Scientist: A tyrosine with several arginines nearby marks this site on the target, an ABC transporter related protein from Actinomycetes. The binder is a 69-residue helical miniprotein.

Target sequence, possibly one domain of the protein: MRRDGRPAAVCEGLVRIHTARSGPVHALRGIDVVIPAGRLTAITGPSGSGKTSLLRILAALDRPTAGSAEVAGHVLDELSARRLRAVRRRHIGYVFARPNANLQPHLTGREHLDLAARYRGTGRAEAREQGDALLDLLGLTHRAGSLPGRLSGGEQQRLAFAQAMVGRPALVVADEPTSELDSATTVELLAGVAELTRSGTTVVMATHDRLAADAADQVVHLRSGTVAHEEVAGRRLAVVDGSGRVQLPEAALQRFPGRRVLIEETADGVLLRDPS

Starting binder: DKKEFMREFLKNFFGLSEEEINKIFDAFSSGPSAFLSFLENSDFLDDDIIEAILLFFKLYDGDFFDKDD

A model of the two together, with the target as the first chain:
Amino acid sequence: MRRDGRPAAVCEGLVRIHTARSGPVHALRGIDVVIPAGRLTAITGPSGSGKTSLLRILAALDRPTAGSAEVAGHVLDELSARRLRAVRRRHIGYVFARPNANLQPHLTGREHLDLAARYRGTGRAEAREQGDALLDLLGLTHRAGSLPGRLSGGEQQRLAFAQAMVGRPALVVADEPTSELDSATTVELLAGVAELTRSGTTVVMATHDRLAADAADQVVHLRSGTVAHEEVAGRRLAVVDGSGRVQLPEAALQRFPGRRVLIEETADGVLLRDPS
Amino acid sequence: DKKEFMREFLKNFFGLSEEEINKIFDAFSSGPSAFLSFLENSDFLDDDIIEAILLFFKLYDGDFFDKDD
């Protein structure tokens, strides 16, 4: 499968500040991230690291407080609530952790896909063709007439992904989609997601699940509202900002107890040494 | 109970507020003509969302749109 090279989303200097009972919370403190098209990106990090805040902006559910977010070719920064809803409807699929947030228990699998197609404005013939292909790809063809209560938890979440995909959104955003699944069921779901991304789908997943992070093409690890590092093709990448700052790995901090380093330029890069 | 699942779906899938959901259900209880008129004149829904809401309520109550106006 061929990618056209344009990212599904680009965030630059992204700031998000929430009002809480204890006062303002700086949930995102200058996020620079690119979401490549046709890939699975996992957003990881501890509780309070900013995963949910970043995911909500990528899903066009929130606007940045400062900085910029471009999602599906739309700059979100100054869009009205009405325009954000239009972006979500046409370009964003969303998958929640809990099945009852994704699926109506009184609708069959087919009815969910029909409803999603109507919501996105997809023509009837196209919607049927896409729905059939999605059910086949996710191993749900024989379950199209079933209500969610007759499906396993893994089948329910795979149906939720199918529902989110109808109408060919630019991005599917999933918030902890494996959190209530056992390991074997999680592996099955992630195999389905891999098939979706091989077919050209872009997926961003906020997760604490190591299996999901290991399955991703890109991992963006957040800490305290910033990008601590990224992983691509198994390699850990730190981000150097416009001021020349880079966050050292936490384990590396023990090498510099005085919080001072000697900087040595070499032919192959830059070496940091303890000055003592 | 079925109504509560419908309200949760309108909230999560359609992104509607509790007040918007209340207005939709109030119009639905007033019959098909009032429901259609409400949806078409609402200032918080666009046409594509209206079509999806109509399909959703048709799936919920298949006979609703067969009733007399």
């Amino acid at each position: 499968m061929r990618r056209d090279g344009r990212p599904a989303a680009v965030c630059e200097g992204l700031v998000r500040i929430h009002t809480a009972r204890s006062g303002p919370v700086h949930a995102l403190r200058g996020i620079d991230v690119v979401i490549p098209a046709g890939r699975l990106t996992a957003i990881t990090g501890p509780s309070g690291s900013g995963k949910t805040s970043l995911l909500r902006i990528l899903a066009a559910l929130d606007r940045p407080t400062a900085g910029s977010a471009e999602v599906a070719g739309h700059v979100l920064d100054e869009l009205s609530a009405r325009r954000l809803r239009a972006v979500r409807r046409r370009h964003i699929g969303y998958v929640f952790a809990r099945p009852n947030a994704n699926l109506q228990p009184h609708l069959t699998g087919r009815e969910h896909l029909d409803l999603a197609a109507r919501y996105r404005g997809t023509g009837r013939a196209e919607a049927r063709e896409q729905g059939d292909a999605l059910l086949d790809l996710l191993g749900l063809t024989h379950r199209a007439g079933s209500l969610p209560g007759r499906l396993s938890g893994g089948e329910q979440q795979r149906l939720a992904f199918a529902q989110a995909m109808v109408g060919r959104p630019a991005l599917v955003v999933a918030d902890e989609p494996t959190s209530e699944l056992d390991s074997a069921t999680t592996v099955e779901l992630l195999a389905g997601v891999a098939e979706l991304t091989r077919s050209g789908t872009t997926v961003v997943m906020a997760t604490h699940d190591r299996l999901a992070a290991d399955a991703a093409d890109q991992v963006v690890h957040l800490r305290s509202g910033t990008v601590a590092h990224e992983e691509v093709a198994g390699r850990r990448l730190a981000v150097v900002d416009g001021s020349g700052r880079v966050q050292l790995p936490e384990a590396a901090l023990q090498r510099f107890p005085g919080r001072r380093v000697l900087i040595e330029e070499t032919a192959d890069g830059v070496l940091l040494r303890d000055p003592s | 109970d079925k109504k509560e699942f419908m309200r949760e779906f309108l909230k999560n899938f359609f992104g509607l507020s509790e007040e918007e959901i209340n207005k939709i259900f109030d119009a639905f209880s007033s019959g098909p003509s009032a429901f259609l008129s409400f949806l078409e004149n609402s200032d918080f829904l666009d046409d594509d969302i209206i079509e999806a809401i109509l399909l959703f309520f048709k799936l919920y109550d298949g006979d609703f749109f067969d009733k007399d106006d």

How do the two meet?

Colleague: Every structure and outcome here comes from prediction, not measurement. That tyrosine, the target's Tyr119, lies against Phe13 and Phe14 of the binder's first helix and Ala52 of its fourth. Both helices also meet the target's Leu115, while acidic binder residues pair with the target's Arg85, Arg89 and Arg118. Each variant is made from the working design, the best so far, and compared with it.

Scientist: What comes of asparagine in place of Asp48 and isoleucine in place of Leu59, both in the binder's fourth helix?

Colleague: The variant underperforms in silico. Asn48 still rests against the target's Arg89 but, being neutral, loses the salt bridge. Ile59 keeps leucine's contacts with the target's Leu107 and Glu111. Either the lost charge or isoleucine's different shape could be responsible.

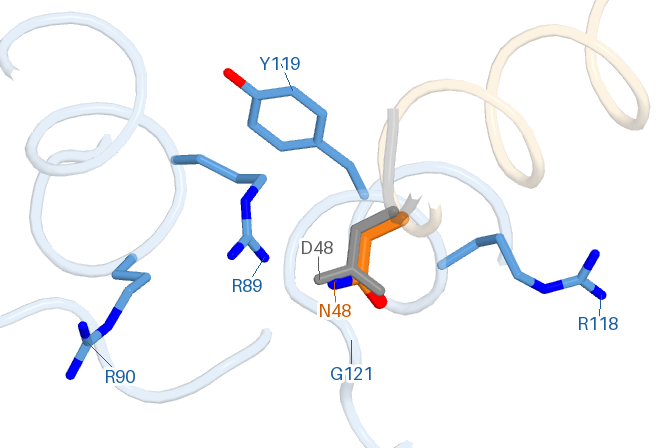
Asparagine (orange) in place of Asp48 (gray), with target residues including Arg89 and Arg118 in blue. The close-ups each come from a single predicted structure, whose polar contacts are dashed; only those that persist from model to model count as bonds in the text.

Scientist: And threonine in place of Glu8 in the first helix, with glutamate in place of Leu55 in the fourth?

Colleague: In silico, this pair underperforms. Leu55 lies against the target's Leu115 and Arg118, whereas the glutamate here only grazes them. Position 8 stays at the fringe, near the target's Asn100, so lost packing at 55 seems the likelier cause.

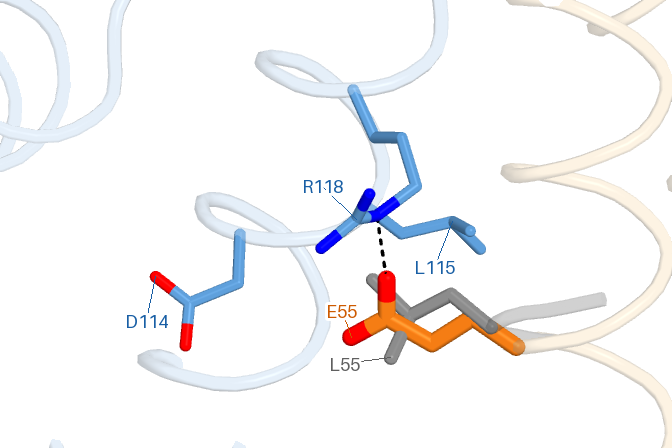
Glutamate in place of Leu55, near the target's Asp114, Leu115 and Arg118.

Scientist: How about glycine in place of Phe5 and serine in place of Glu51, in those same two helices?

Colleague: It performs about the same in silico and is not kept. Glycine gives up the ring's contact with the target's Pro105. Serine stays against the target's Arg118, exchanging a salt bridge for a hydrogen bond. Neither original side chain appears essential.

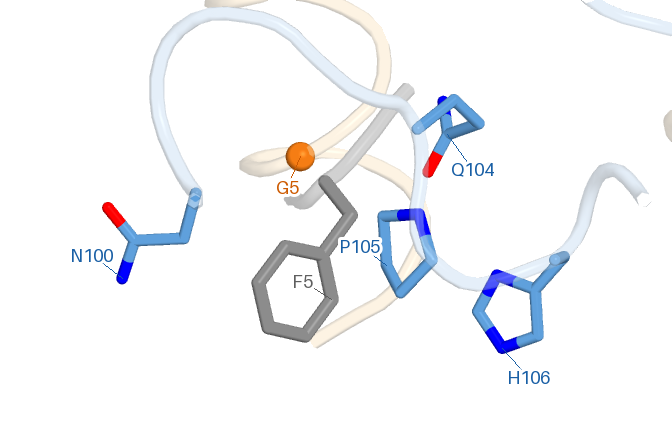
Glycine in place of Phe5, near the target's Gln104 and Pro105.

Scientist: What of leucine in place of Glu8, asparagine in place of Asp43, glycine in place of Ala52 and histidine in place of Leu59?

Colleague: Together they underperform badly in silico. No reliable bound arrangement emerges, so only the old contacts offer clues. Ala52 sits against the target's Arg118 and Tyr119, and Leu59 against its Leu107 and Glu111, while Glu8 and the loop residue Asp43 are peripheral. Glycine may loosen the helix and histidine may suit a leucine neighbour poorly, but the effects cannot be separated.

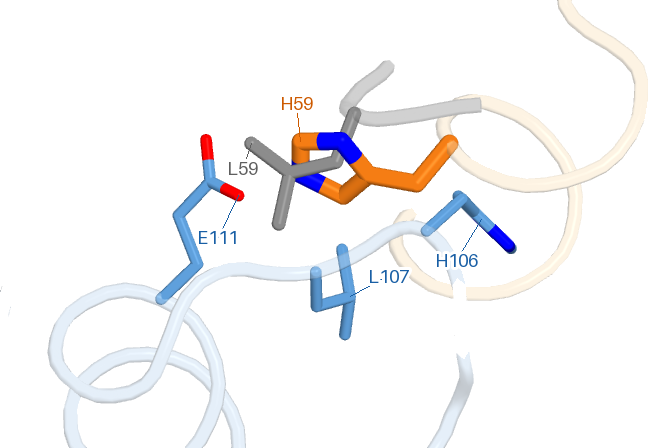
Histidine in place of Leu59, with the target's His106, Leu107 and Glu111.

Scientist: Suppose glutamate goes in place of both Phe44, in a loop, and Ile49, in the fourth helix?

Colleague: That outperforms the starting binder in silico and becomes the working design. Ile49 lies against the target's Arg85 and Arg89 without answering their charge. Glu49 keeps the Arg89 contact and forms a salt bridge with Arg85. Position 44 hydrogen-bonds to Arg85 through the backbone either way. The new bridge is a plausible reason, though Glu44 also adds negative charge near this basic patch.

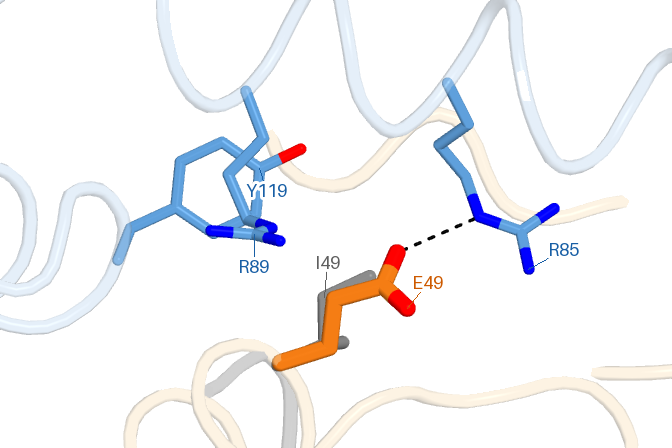
Glutamate in place of Ile49, with the target's Arg85, Arg89 and Tyr119.

Scientist: What happens with tyrosine in place of Phe9, isoleucine in place of Phe13, leucine in place of Phe57 and glutamate in place of Phe65?

Colleague: It underperforms by a wide margin in silico, and the binder cannot be placed with confidence. In the working design, Phe9 of the first helix meets the target's Gln104 and Leu115, and Phe13 its Leu115, Ala116, Tyr119 and Gln163. An added hydroxyl or a missing ring could spoil that fit. Phe57 and Phe65, in the fourth and fifth helices, have no lasting target contact but might support the fold.

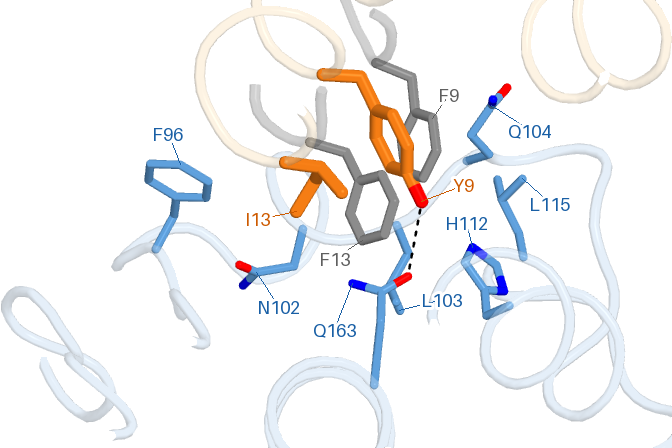
Tyrosine in place of Phe9 and isoleucine in place of Phe13, with target residues including Gln104, Leu115 and Gln163.

Scientist: And methionine in place of both Phe13 and Leu59?

Colleague: The methionine variant underperforms in silico. Met13 reaches the target's Ala116 and Gln163 but loses its Leu115 and Tyr119, although the binder's Glu49 now touches that tyrosine. Met59 keeps leucine's partners. This suggests that a flexible chain at 13 covers the patch less well than a broad ring.

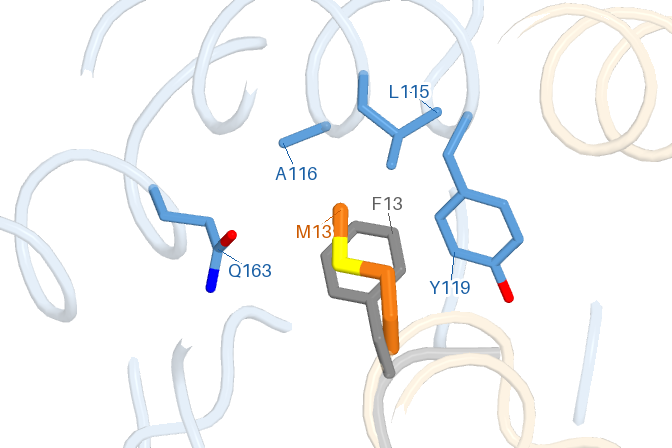
Methionine in place of Phe13, with the target's Leu115, Ala116, Tyr119 and Gln163.

Scientist: How does glutamine in place of Gly15, in the loop after the first helix, fare with phenylalanine in place of Tyr60, in the fourth?

Colleague: This variant outperforms the working design in silico, and both replacements carry forward. Gly15 only brushes the target, whereas glutamine reaches the target's Leu61 and hydrogen-bonds to its Arg88. Phe60 trades tyrosine's hydrogen bond to the target's Gln104 for packing against it, and stays on its His106 and Leu107. Either replacement could supply the gain.

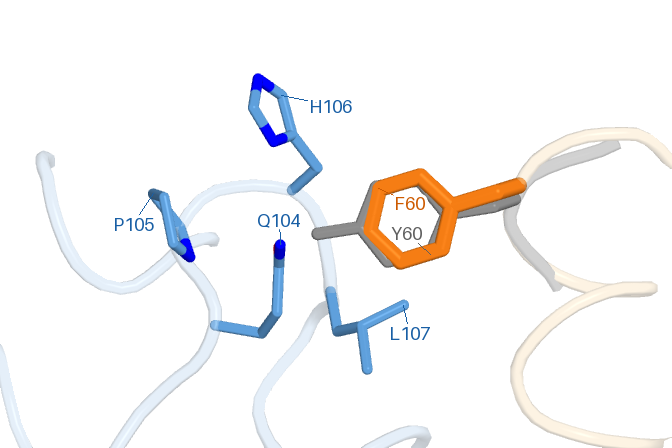
Phenylalanine in place of Tyr60, with the target's Gln104, His106 and Leu107.

Scientist: What about tyrosine in place of Asp46, a loop residue, and glutamine in place of Ala52?

Colleague: In silico it underperforms severely, yielding no trustworthy complex. Tyrosine cannot reproduce Asp46's salt bridge with the target's Arg89, and glutamine may be too large where alanine fits against the target's Arg118 and Tyr119. Both explanations are inferred from the old contacts.

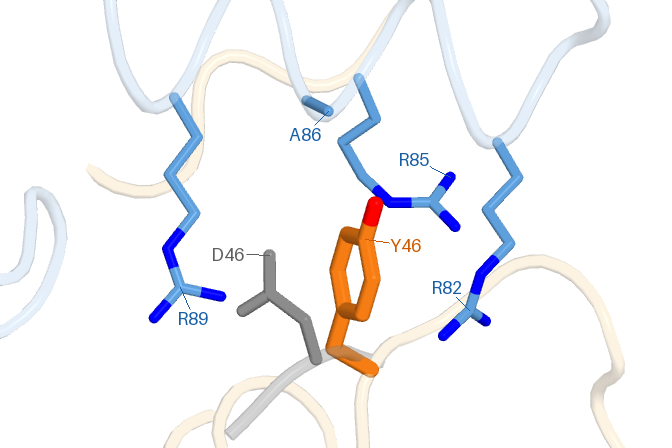
Tyrosine in place of Asp46, with the target's Arg82, Arg85 and Arg89.

Scientist: And alanine in place of Phe14, with tyrosine in place of Leu45?

Colleague: That pair greatly underperforms in silico, leaving the binder's position uncertain. Alanine removes a ring that covers the target's Leu115 and Tyr119, a likely cost. The loop residue Leu45 hardly reaches the target's Arg82, but a tyrosine there could disturb the binder's own packing.

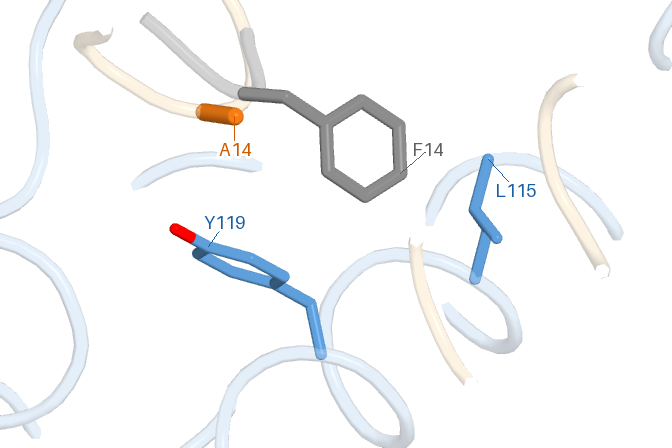
Alanine in place of Phe14, with the target's Leu115 and Tyr119.

Scientist: Within the fourth helix, what follows from alanine in place of Asp48, serine in place of Glu51, glutamate in place of Leu55 and isoleucine in place of Phe60?

Colleague: The combination outperforms in silico, so all four join the working design. Ala48 stays against the target's Arg89, though it loses the salt bridge and a contact with the target's Gly121. Ser51 adds a hydrogen bond to the target's Arg118, and Glu55 forms a salt bridge with that arginine while lying against it and the target's Leu115. Ile60 keeps phenylalanine's partners.

Glu55 scarcely engages in the earlier variant that retains Glu51. Perhaps removing nearby acids lets it settle beside the arginine, but no variant isolates that effect.

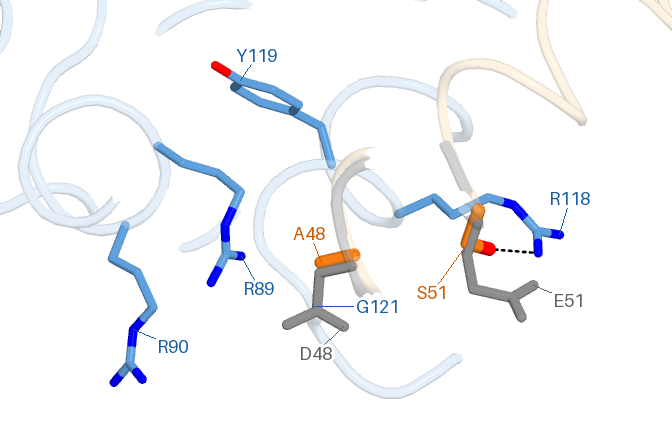
Alanine in place of Asp48 and serine in place of Glu51, with target residues including Arg89, Arg118 and Gly121.

Scientist: What does aspartate in place of Phe5 do, alongside glutamate in place of Asp46?

Colleague: The result is roughly level in silico, and the working design stands. Asp5 keeps the backbone hydrogen bond to the target's Gln104 and the contact with its Pro105. Glu46 packs less against the target's Arg89 but preserves the salt bridge, so charge may matter more than length there.

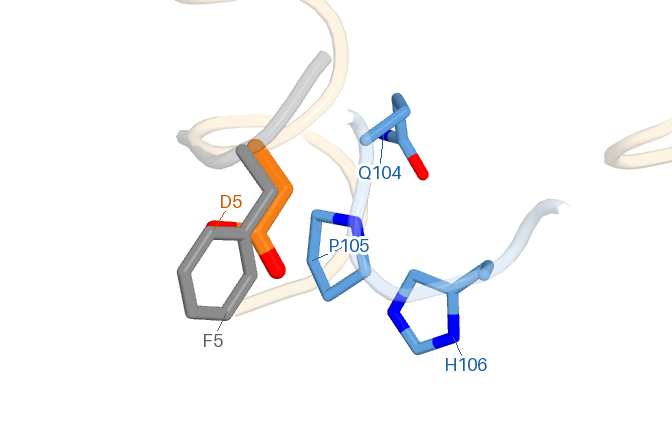
Aspartate in place of Phe5, with the target's Gln104, Pro105 and His106.

Scientist: And arginine in place of Glu8, with isoleucine in place of Phe13?

Colleague: It underperforms sharply in silico. Arg8 gains a contact with the target's Ala101, but Ile13 loses the target's Tyr119 while keeping its Ala116 and Gln163. Other contacts shift too: the binder's Phe14 gains a backbone hydrogen bond to Tyr119, while Phe9 leaves the target's Leu103. A short, branched residue at 13 may seat the first helix differently.

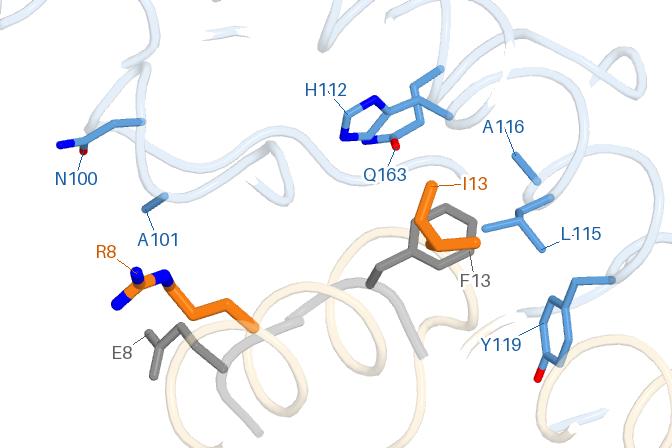
Isoleucine in place of Phe13 and arginine in place of Glu8, with target residues including Ala101, Ala116 and Tyr119.

Scientist: What if arginine in place of Glu8 comes with aspartate in place of Phe5?

Colleague: That about matches the working design in silico and is not adopted. Arg8 hydrogen-bonds to the backbone of the target's Asn100, where glutamate has no steady contact, and Asp5 keeps phenylalanine's contacts. Since arginine is tolerated here, Ile13 is the probable cause of the previous loss.

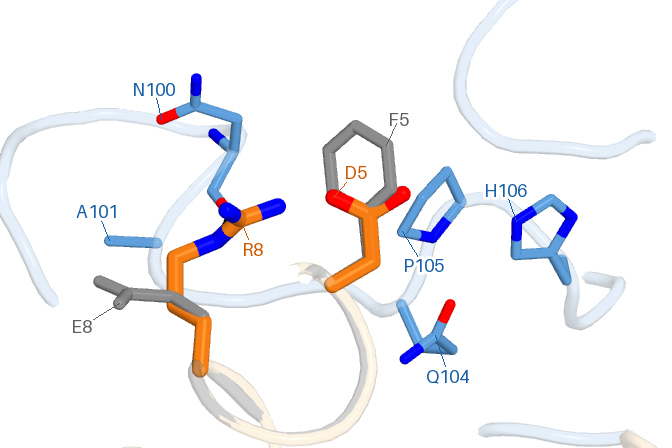
Aspartate in place of Phe5 and arginine in place of Glu8, with target residues including Asn100, Gln104 and Pro105.

Scientist: And aspartate in place of both Phe5 and Glu40?

Colleague: There is little difference in silico, so neither is kept. Position 40, in the third helix, has no stable target contact with either acid. Asp5 again holds the target's Gln104 and Pro105, and the binder's Lys2 leaves the target's His106 at no evident cost.

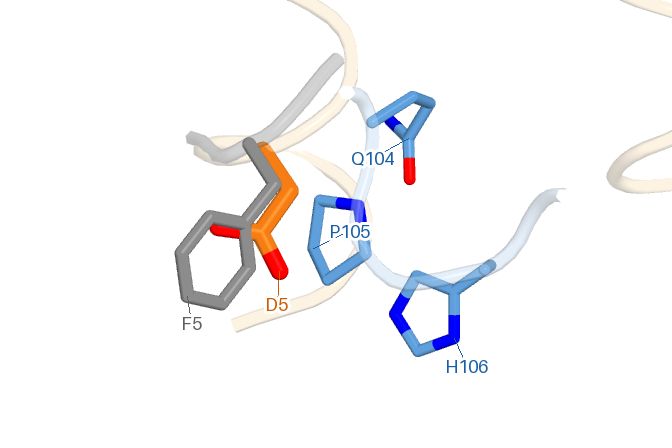
Aspartate in place of Phe5, beside the target's Gln104, Pro105 and His106.

Scientist: How about leucine in place of Lys2, in the first helix, and glutamate in place of Leu16, in the following loop?

Colleague: This variant underperforms heavily in silico, with no dependable bound structure. The old contacts do not explain it well: Lys2's contact with the target's His106 seems dispensable, and Leu16 only skims its Arg85. Leu16 might help hold the binder's fold together.

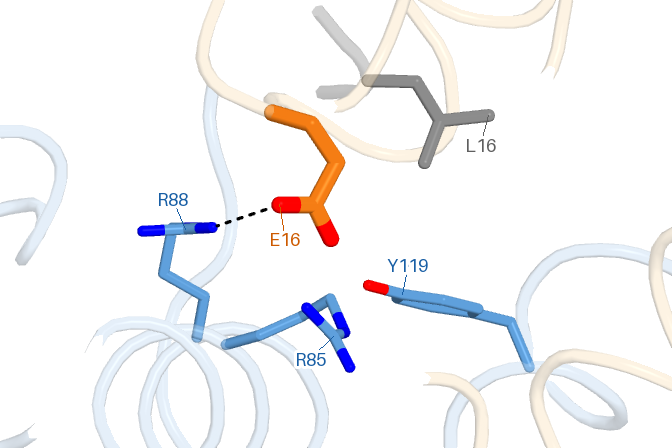
Glutamate in place of Leu16, with the target's Arg85, Arg88 and Tyr119.

Scientist: What of tyrosine in place of Phe5, glutamate in place of both Phe13 and Leu45, and serine in place of Ala52?

Colleague: In silico, the set underperforms by a long way, and its placement is unresolved. Glu13 would put a charge where a ring meets the target's Ala116 and Tyr119, and Ser52 a hydroxyl where a methyl meets its Arg118 and Tyr119. Both could be costly. Position 5 is tolerant in other variants, while Leu45, at the interface's edge, may matter to the fold.

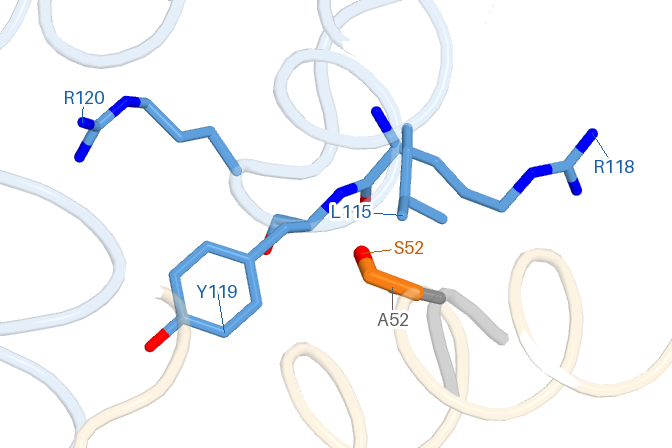
Serine in place of Ala52, laid onto the working design's pose, with target residues including Arg118 and Tyr119.

Scientist: Which design comes out best overall?

Colleague: The working design, which far outperforms the start in silico. It carries Gln15, Glu44, Ala48, Glu49, Ser51, Glu55 and Ile60.

Its sequence: DKKEFMREFLKNFFQLSEEEINKIFDAFSSGPSAFLSFLENSDELDDAEISAILEFFKLIDGDFFDKDD

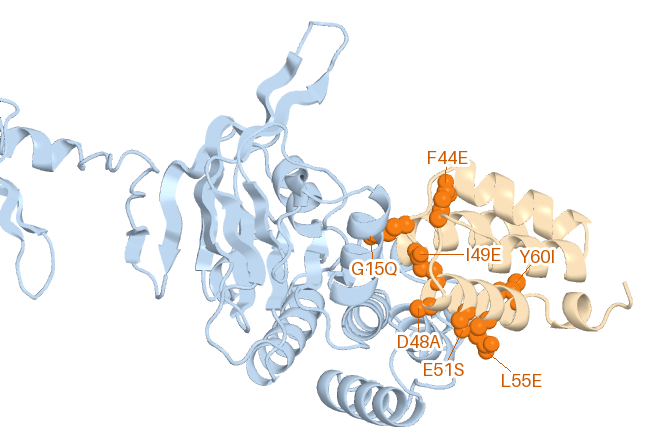
The whole final complex, with the target pale blue, the binder pale orange and side chains that differ from the start as orange spheres.

Scientist: So what does this target want from a binder?

Colleague: The predictions favor a nonpolar centre with acids placed to meet the surrounding arginines. The binder's Phe9, Phe13 and Phe14 cover the patch around the target's Leu115 and Tyr119, with the clearest case for a ring at 13. A small Ala52 fits alongside, and Phe56, Leu59 and Ile60 cover the target's Leu107.

Around that centre, they favor an acid at 46 for the target's Arg89, Glu49 for its Arg85, Ser51 together with Glu55 for its Arg118, and Gln15 in the loop near its Arg88. These preferences come from combined replacements, so each may depend on its neighbours. Binder position 5 accepts very different side chains, and 48 need not always be acidic.

The predictions argue against removing the central rings, uncharging position 46, or replacing Ala52, Leu16 or Leu45, although those losses also come with other replacements.